# Tuning an antibody Fv against a Bradyrhizobium gamma-glutamylcyclotransferase family protein

Target sequence: MRSMMHRVFVYGTLKSGLFNHRLLGGCEFFGGAVTVPTYKMIETGFPVILPDPEGKPLAGEIYTVDDETLARLDQLEREGSSYDRELIDVTLALAAGERLPTKAFIYVGREDRFGKAFARGPLYETVNERGELDWKVGA

Starting Fv, numbered sequentially along each chain: VH: QVQLQESGPGLVKPSETLSLTCTVSGGSINDKYLRGTWIRQSPGKGLEWIGHIKGSGSTNYNPSLKSRLTISIDTSKTQFSLKLSSVTAADTAIYYCVRLGRHLIIQIWGQGTMVTVSS VL: DIQMTQSPSSLSASVGDRVTITCQASQDIYFIFNWYQQKPGKAPKLLIYDADTLYTGVPSRFSGSGSGTDFTFTISSLQPEDIATYFCQHVDGYFSAFGGGTKVEIK

Structure prediction before any mutation:
């Protein structure tokens, strides 16, 4: 069976320069992007997001990964237990300020796993200059 | 405006090497993620992806052609090329070059060049 | 290798008709999937990417849908200028495959 290419949007420890980025070693950087859906975020040693219509879009990075790497990311995120992998719309940042709609997978926290932690708060609220959630270590 | 133009002999004898060049004008091909791509089209096989070369020099080839195929890039001339050895009549086709962005969505096609393999 | 089985190989329809073309992949494809229009003597023109997203400047009568192995292309109201051959394509950063094409004619 032939290995497939997937686009994955990362917003946390998998980002360039952060601890888990090594799991994307050899993967092609697709581009910087922002999510179209909006989210709320908490930090519990790592960022967790839930969908929130009153939340904010996320700033992040997209990588292209093969099936083997996607399976390793699913293991890291405990897909189906702690996080769900979902296909979402994103806006890709191109050269010269151009924007391109596309799609990518994202790992979203499960309500049954993290709902109580979100209810207790406090929410992570650090945003970049465009008002997009932008997770930074030690912020 | 970026434009692509295929060039090379339109007639190639069986067993010889088909050689084509794609010249890119109005832009560059030195982004390591851009793909200089070859696609061909024949009445018998329809559209067939041949392979690509990235600005980095790395290549991916259609397994059905891999043993006979070389794709090369010259970023200083903004050109990439195709060599297909040991051709037969089955290699008769219109050959297109295509520049694909890193995202594989925005693409620019050449107009195509007919190559006939005939004795 | 992924094979794309496109149906039908040809069709005839009247101006204003809804036209539907399908592609079936030999294994699951998540969303990186294109539809093209090709007129005689011209290179293929991208209409839809990521299964359902219209490329810039493409009329809204064209649409795409599907996931997994089953993908559908629709022209909601066929126009005379839509006479062409249509192709699906699976895109992989390392490989690509096209469907066999569907020739669309006005009857």
């Amino acid at each position: 069976m032939r290995s497939m290419m997937h686009r994955v949007f990362v917003y946390g420890t998998l980002k360039s320069g952060l601890f888990n980025h090594r799991l994307l070693g050899g993967c092609e950087f697709f581009g910087g992007a922002v999510t179209v859906p909006t989210y709320k975020m908490i930090e519990t040693g790592f960022p967790v997001i839930l969908p929130d219509p009153e939340g904010k879009p996320l700033a992040g990075e997209i990588y292209t990964v093969d099936d083997e790497t996607l399976a390793r990311l699913d293991q890291l995120e405990r897909e189906g237990s702690s996080y769900d992998r979902e296909l979402i719309d994103v806006t890709l940042a191109l050269a010269a300020g151009e924007r391109l709609p596309t799609k990518a997978f994202i790992y979203v926290g499960r309500e049954d796993r993290f709902g109580k932690a979100f209810a207790r708060g406090p929410l992570y609220e650090t945003v970049n200059e465009r008002g997009e959630l932008d997770w930074k270590v030690g912020a | 405006q970026v434009q692509l133009q295929e060039s090379g002999p339109g007639l190639v004898k069986p067993s010889e090497t088909l050689s084509l060049t794609c010249t890119v004008s109005g832009g560059s091909i030195n982004d390591k993620y851009l793909r200089g791509t070859w696609i061909r089209q024949s009445p018998g096989k329809g559209l067939e992806w041949i392979g690509h070369i990235k600005g980095s020099g790395s290549t991916n080839y259609n397994p059905s052609l891999k043993s006979r195929l070389t794709i090369s890039i010259d970023t200083s001339k903004t050109q990439f090329s195709l060599k297909l050895s040991s051709v037969t009549a089955a290699d008769t086709a219109i050959y297109y070059c295509v520049r694909l962005g890193r995202h594989l969505i925005i693409q620019i096609w050449g107009q195509g060049t007919m190559v006939t393999v005939s004795s | 290798d992924i094979q794309m089985t496109q149906s039908p190989s040809s069709l005839s329809a009247s101006v204003g008709d809804r036209v539907t073309i399908t592609c079936q992949a030999s294994q699951d494809i998540y969303f990186i999937f294109n539809w093209y229009q090709q007129k005689p003597g011209k290179a293929p023109k991208l209409l839809i990417y990521d299964a359902d997203t219209l490329y810039t400047g493409v009329p809204s009568r064209f649409s795409g849908s599907g996931s997994g192995t089953d993908f559908t292309f629709t022209i909601s109201s066929l126009q005379p200028e839509d006479i062409a051959t249509y192709f699906c394509q699976h895109v992989d950063g390392y490989f690509s495959a096209f469907g066999g094409g569907t020739k669309v004619e006005i009857k």

Every structure and outcome here comes from computational prediction rather than from measurement.

## Round 1

Problem: Light-chain Y30 (CDR-L1) packs on target H6 and F105. In CDR-L3, G93 grazes target M5 and Y94 makes no steady contact. Is Y30E + G93P + Y94H predicted to hold the target more firmly?

Solution: Yes, more firmly, and this becomes the parent. E30 packs on target M4 and H6, P93 on M5 and T64, and H94 on M5. Better coverage of the target's N-terminal loop may help, though no substitution can be credited individually.

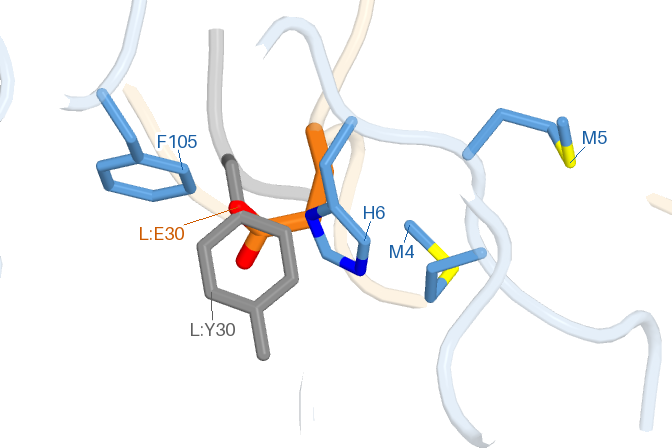
Light-chain Y30E, with the old side chain gray, the new one orange, and target M4, M5, H6 and F105 blue. Here and below, any dashes link polar atoms that lie close in one sampled model; the discussion ignores those that don't recur across predictions.

## Round 2

Problem: Light-chain I32 (CDR-L1) only brushes target R7. Is I32H predicted to bind more tightly or more loosely than the parent?

Solution: More tightly, and it is carried forward. H32 packs on target M4 and hydrogen-bonds to the M5 backbone, while light-chain E30 gains a hydrogen bond to target H6. Histidine probably suits this loop because, unlike isoleucine, it offers both packing and a polar partner.

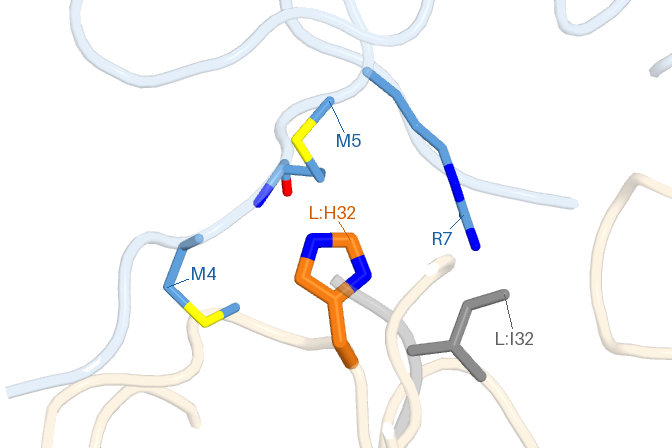
Light-chain I32H with target M4, M5 and R7.

## Round 3

Problem: Heavy-chain Y33 (CDR-H1) packs on target E28. Describe the change in predicted affinity from Y33K.

Solution: It holds steady, so the parent stays. K33 packs on target E28 without forming a salt bridge, perhaps because heavy-chain R35 and K54 already pair with that charge.

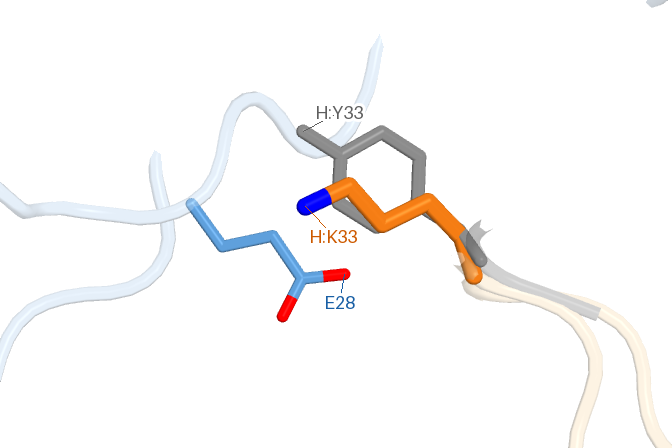
Heavy-chain Y33K with target E28.

## Round 4

Problem: Heavy-chain I105 (CDR-H3) packs on target L100 and light-chain I29 (CDR-L1) on M4. Light-chain framework Y49 packs on target P101 and hydrogen-bonds to its backbone. Is heavy-chain I105M + light-chain I29L + Y49N expected to increase affinity?

Solution: No; a large decrease is expected, and the parent is kept. The complex cannot be modelled with confidence, so contacts offer no explanation.

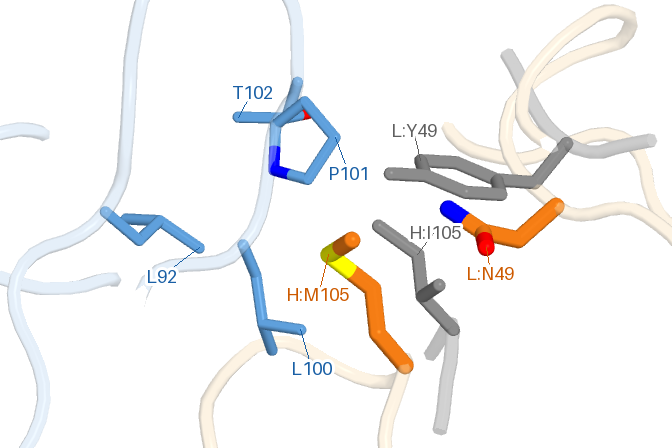
Heavy-chain I105M and light-chain Y49N with target L92, L100, P101 and T102.

## Round 5

Problem: Heavy-chain R102 (CDR-H3) hydrogen-bonds to the target's F29 backbone and packs on F30. Light-chain F31 (CDR-L1) packs on target R7, L87 and K103, and light-chain F95 (CDR-L3) on R2. Does heavy-chain R102Y + light-chain F31W + F95D give a firmer predicted grip?

Solution: No, a weaker one, so it is dropped. Y102 still packs on target F30 but loses the hydrogen bond, W31 trades R7 for F105, and D95 packs on R2 without a salt bridge. Any of these could contribute.

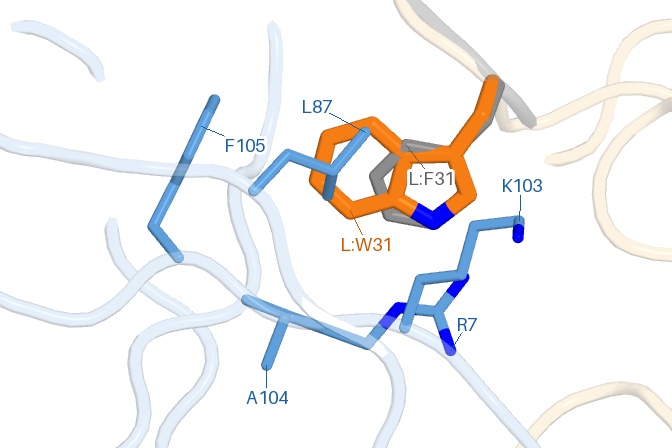
Light-chain F31W with target R7, L87, K103, A104 and F105.

## Round 6

Problem: Light-chain F95 lies against target R2. Is F95H a tighter or looser binder in the model?

Solution: Neither; predicted affinity roughly matches the parent, which remains. H95 also packs on target R2, suggesting that a smaller, more polar ring suffices.

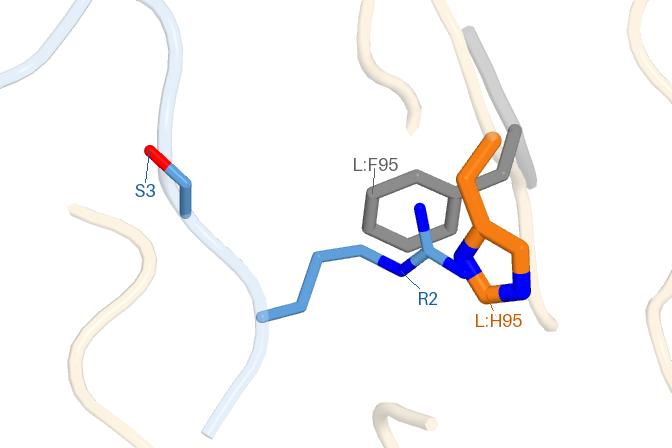
Light-chain F95H with target R2 and S3.

## Round 7

Problem: Heavy-chain Y33 touches target E28, and heavy-chain H103 (CDR-H3) packs on F30, L92 and L100. Light-chain D50 (CDR-L2) forms a salt bridge with target R7, hydrogen-bonds to T102 and packs on K103. How does predicted affinity respond to heavy-chain Y33A + H103S + light-chain D50W?

Solution: It falls sharply, and the parent stands. A33 and S103 hardly reach their partners. W50 keeps a hydrogen bond to target T102 but merely packs on R7. Lost hydrophobic packing and lost charge pairing are both plausible causes.

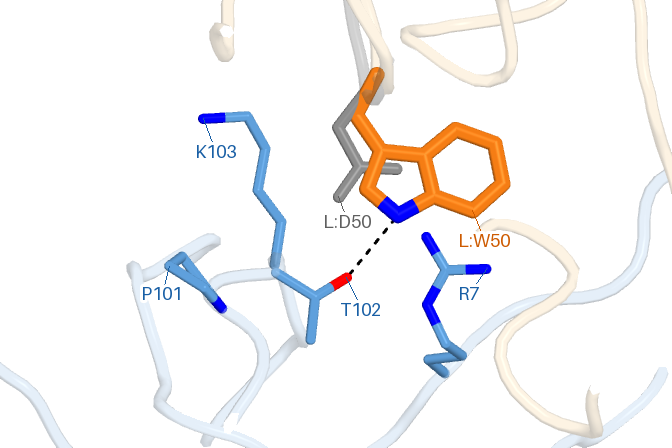
Light-chain D50W with target R7, P101, T102 and K103.

## Round 8

Problem: Heavy-chain I106 (CDR-H3) skims target L94 and L100. Should I106K raise predicted affinity?

Solution: No; little change is expected, and it is not adopted. K106 forms a salt bridge with target E98, but a charge pair at the interface's edge may barely repay the cost of shedding water.

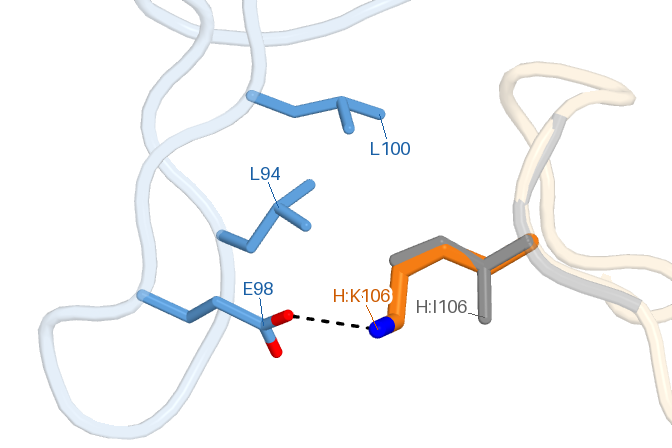
Heavy-chain I106K with target L94, E98 and L100.

## Round 9

Problem: Heavy-chain Y33 contacts target E28, while light-chain Y49 contacts P101 and F95 contacts R2. Is the target predicted to be held more firmly with heavy-chain Y33R + light-chain Y49H + F95Y?

Solution: No, about as firmly, so the parent continues. R33 and H49 make only glancing contact, while Y95 still packs on target R2. Heavy-chain R102 shifts its backbone hydrogen bond from target F29 to F30. Gains and losses may cancel.

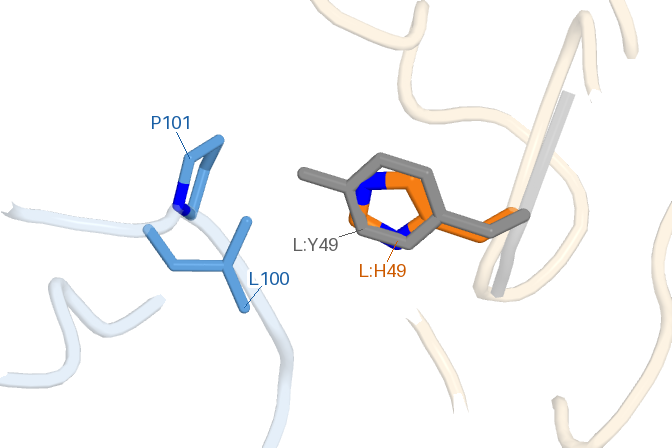
Light-chain Y49H with target L100 and P101.

## Round 10

Problem: Light-chain P93 packs on target M5. Does P93V tighten or loosen predicted binding?

Solution: Neither, and P93 stays. V93 reaches target M5, E28 and T64, but other contacts disappear, including light-chain D92's hydrogen bond to the M5 backbone, possibly offsetting the extra packing.

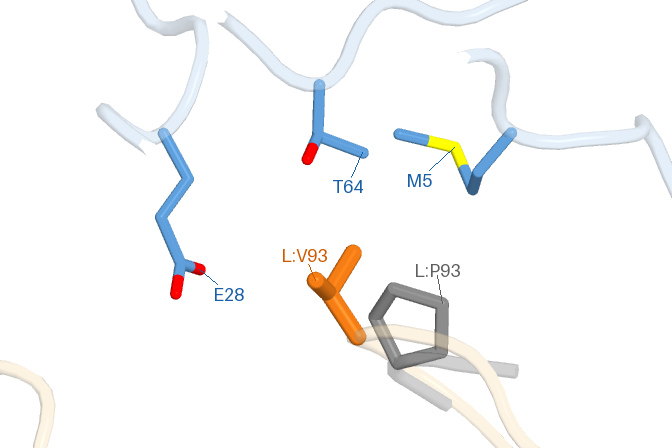
Light-chain P93V with target M5, E28 and T64.

## Round 11

Problem: Heavy-chain G36 (CDR-H1) has no consistent contact with the target. What does G36L do to predicted affinity?

Solution: It stays about level, and the parent is retained. L36 makes no consistent contact either, so its bulk presumably adds nothing to the interface.

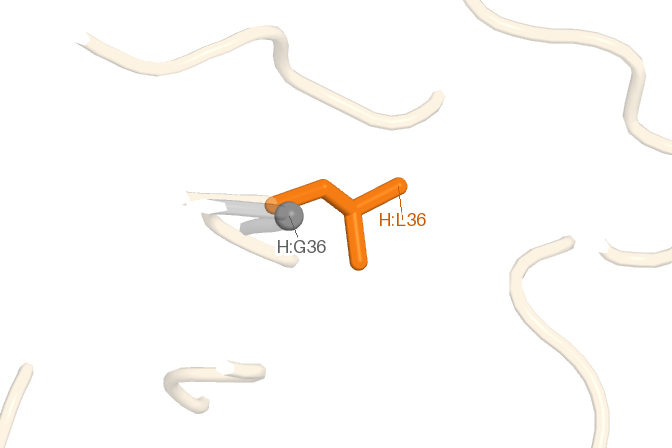
Heavy-chain G36L, with no target residue near enough to draw.

## Round 12

Problem: Light-chain D52 (CDR-L2) forms a salt bridge with target K103. Is D52W expected to increase affinity?

Solution: No; a decrease is expected, so D52 stays. W52 packs on target K103, and light-chain T53 gains a hydrogen bond to it. Neither apparently replaces the negative charge facing this lysine.

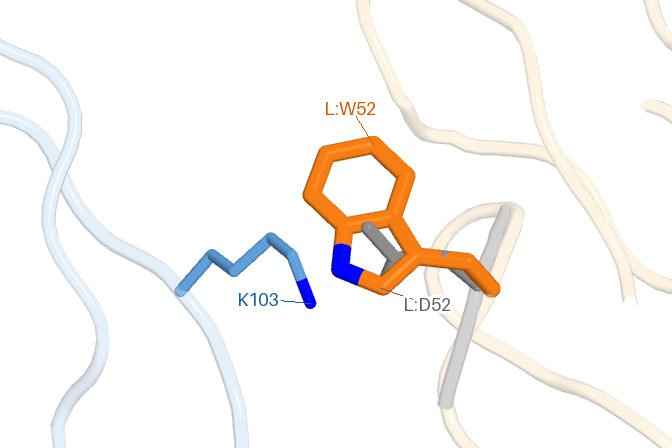
Light-chain D52W with target K103.

## Round 13

Problem: In light-chain CDR-L3, D92 hydrogen-bonds to the target's M5 backbone, D92 and P93 pack on M5, and F95 packs on R2. Would D92K + P93G + F95W bind more firmly in the model?

Solution: No, far less firmly, and it is discarded. K92 keeps the hydrogen bond and adds target M4 and H6, G93 scarcely touches M5, and W95 stays on R2. Light-chain I2 and Q27 lose target R2, hinting that the combination unsettles the hold on the N-terminal loop.

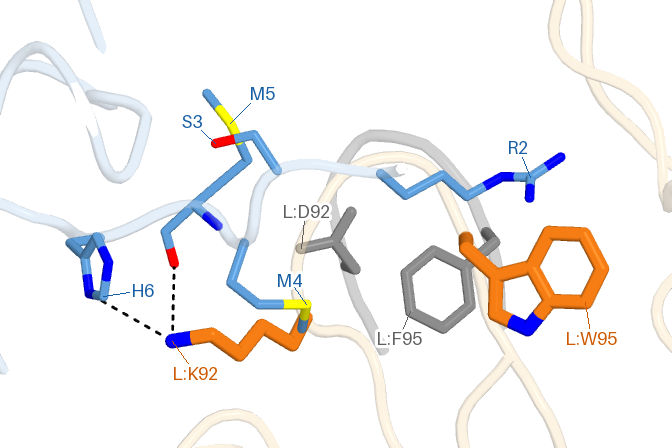
Light-chain D92K and F95W with target R2, S3, M4, M5 and H6.

## Round 14

Problem: Heavy-chain G36 lacks steady target contact. Light-chain E30 hydrogen-bonds to target H6 and packs on F105, while light-chain H32 engages M4 and the M5 backbone. Is heavy-chain G36W + light-chain E30N + H32I predicted to be tighter or looser?

Solution: Looser, so the parent remains. W36 finds no steady partner, N30 only packs on target H6, and I32 just grazes R7. Undoing round 2 probably costs something, though the other substitutions may share responsibility.

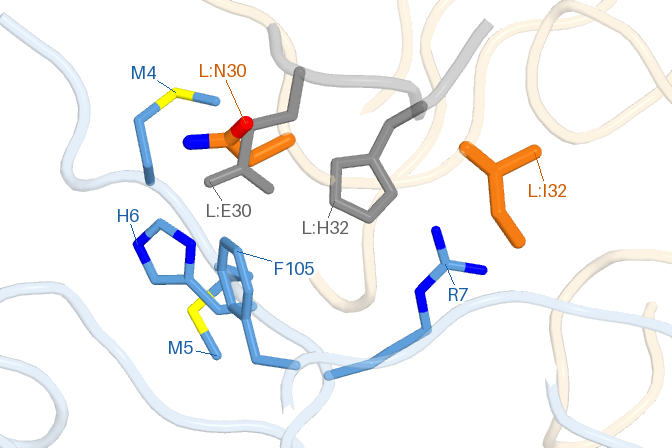
Light-chain E30N and H32I with target M4, M5, H6, R7 and F105.

## Round 15

Problem: Light-chain Y49 packs on target P101 and hydrogen-bonds to its backbone. Describe the effect of Y49E on predicted affinity.

Solution: It falls, and Y49 is kept. E49 hardly touches target P101. Because H49 also loses this contact in round 9 without a net penalty, the negative charge or the missing ring may matter more than the hydrogen bond.

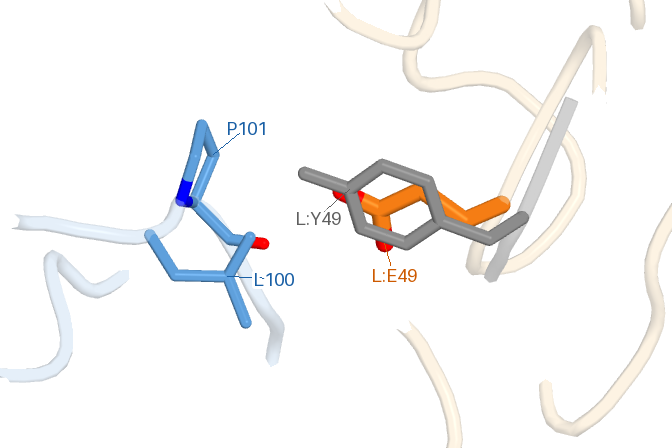
Light-chain Y49E with target L100 and P101.

## Round 16

Problem: Heavy-chain Y33 packs on target E28, heavy-chain R102 engages F30 and the F29 backbone, and light-chain E30 engages H6 and F105. Is an affinity increase expected from heavy-chain Y33H + R102G + light-chain E30Y?

Solution: No; a decrease is expected, leaving the parent in place. H33 gains a hydrogen bond to target E28, but G102 only brushes F30, and Y30 packs on M4 and H6 without hydrogen bonding. The lost polar contacts may outweigh the gain.

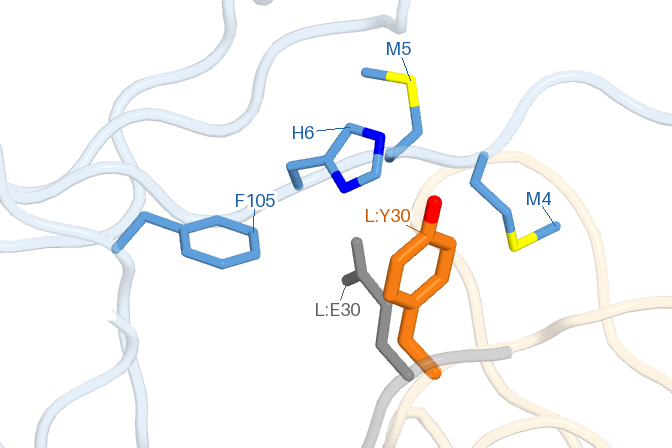
Light-chain E30Y with target M4, M5, H6 and F105.

## The final design

The best design comes from round 2. It carries light-chain Y30E + I32H + G93P + Y94H and is predicted to bind better than the start, with a confidently modelled interface.

Final sequence: VH: QVQLQESGPGLVKPSETLSLTCTVSGGSINDKYLRGTWIRQSPGKGLEWIGHIKGSGSTNYNPSLKSRLTISIDTSKTQFSLKLSSVTAADTAIYYCVRLGRHLIIQIWGQGTMVTVSS VL: DIQMTQSPSSLSASVGDRVTITCQASQDIEFHFNWYQQKPGKAPKLLIYDADTLYTGVPSRFSGSGSGTDFTFTISSLQPEDIATYFCQHVDPHFSAFGGGTKVEIK

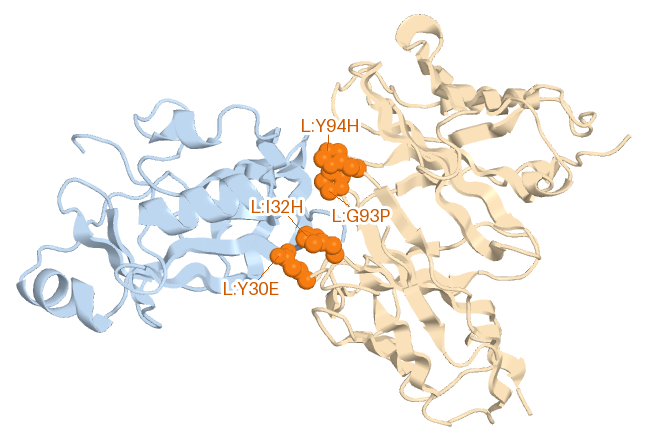
The final complex, with the target pale blue, the binder pale orange, and side chains that differ from the start as orange spheres.

## What this target wants

The predictions favor a light chain that combines packing with hydrogen bonds along the target's N-terminal loop and H6. Histidine at light-chain 32 has the clearest support. E30, P93 and H94 help as a group, and valine can replace P93.

They also favor acidic side chains facing the target's basic strand residues: light-chain D52 opposite K103 and, less certainly, D50 opposite R7. Light-chain 49 appears to prefer a ring beside target P101, while light-chain 95 accepts phenylalanine, histidine or tyrosine against R2.

On the heavy chain, R35 and K54 pair with target E28, R102 hydrogen-bonds to the F29 backbone, and H103 and I105 pack on the hydrophobic patch around L100. These are sensible to preserve, though none is tested alone.

The predictions argue against light-chain D52W and Y49E, and caution against changing several established contacts at once. Positive charge at heavy-chain 33 or 106, or leucine at heavy-chain 36, brings no predicted gain.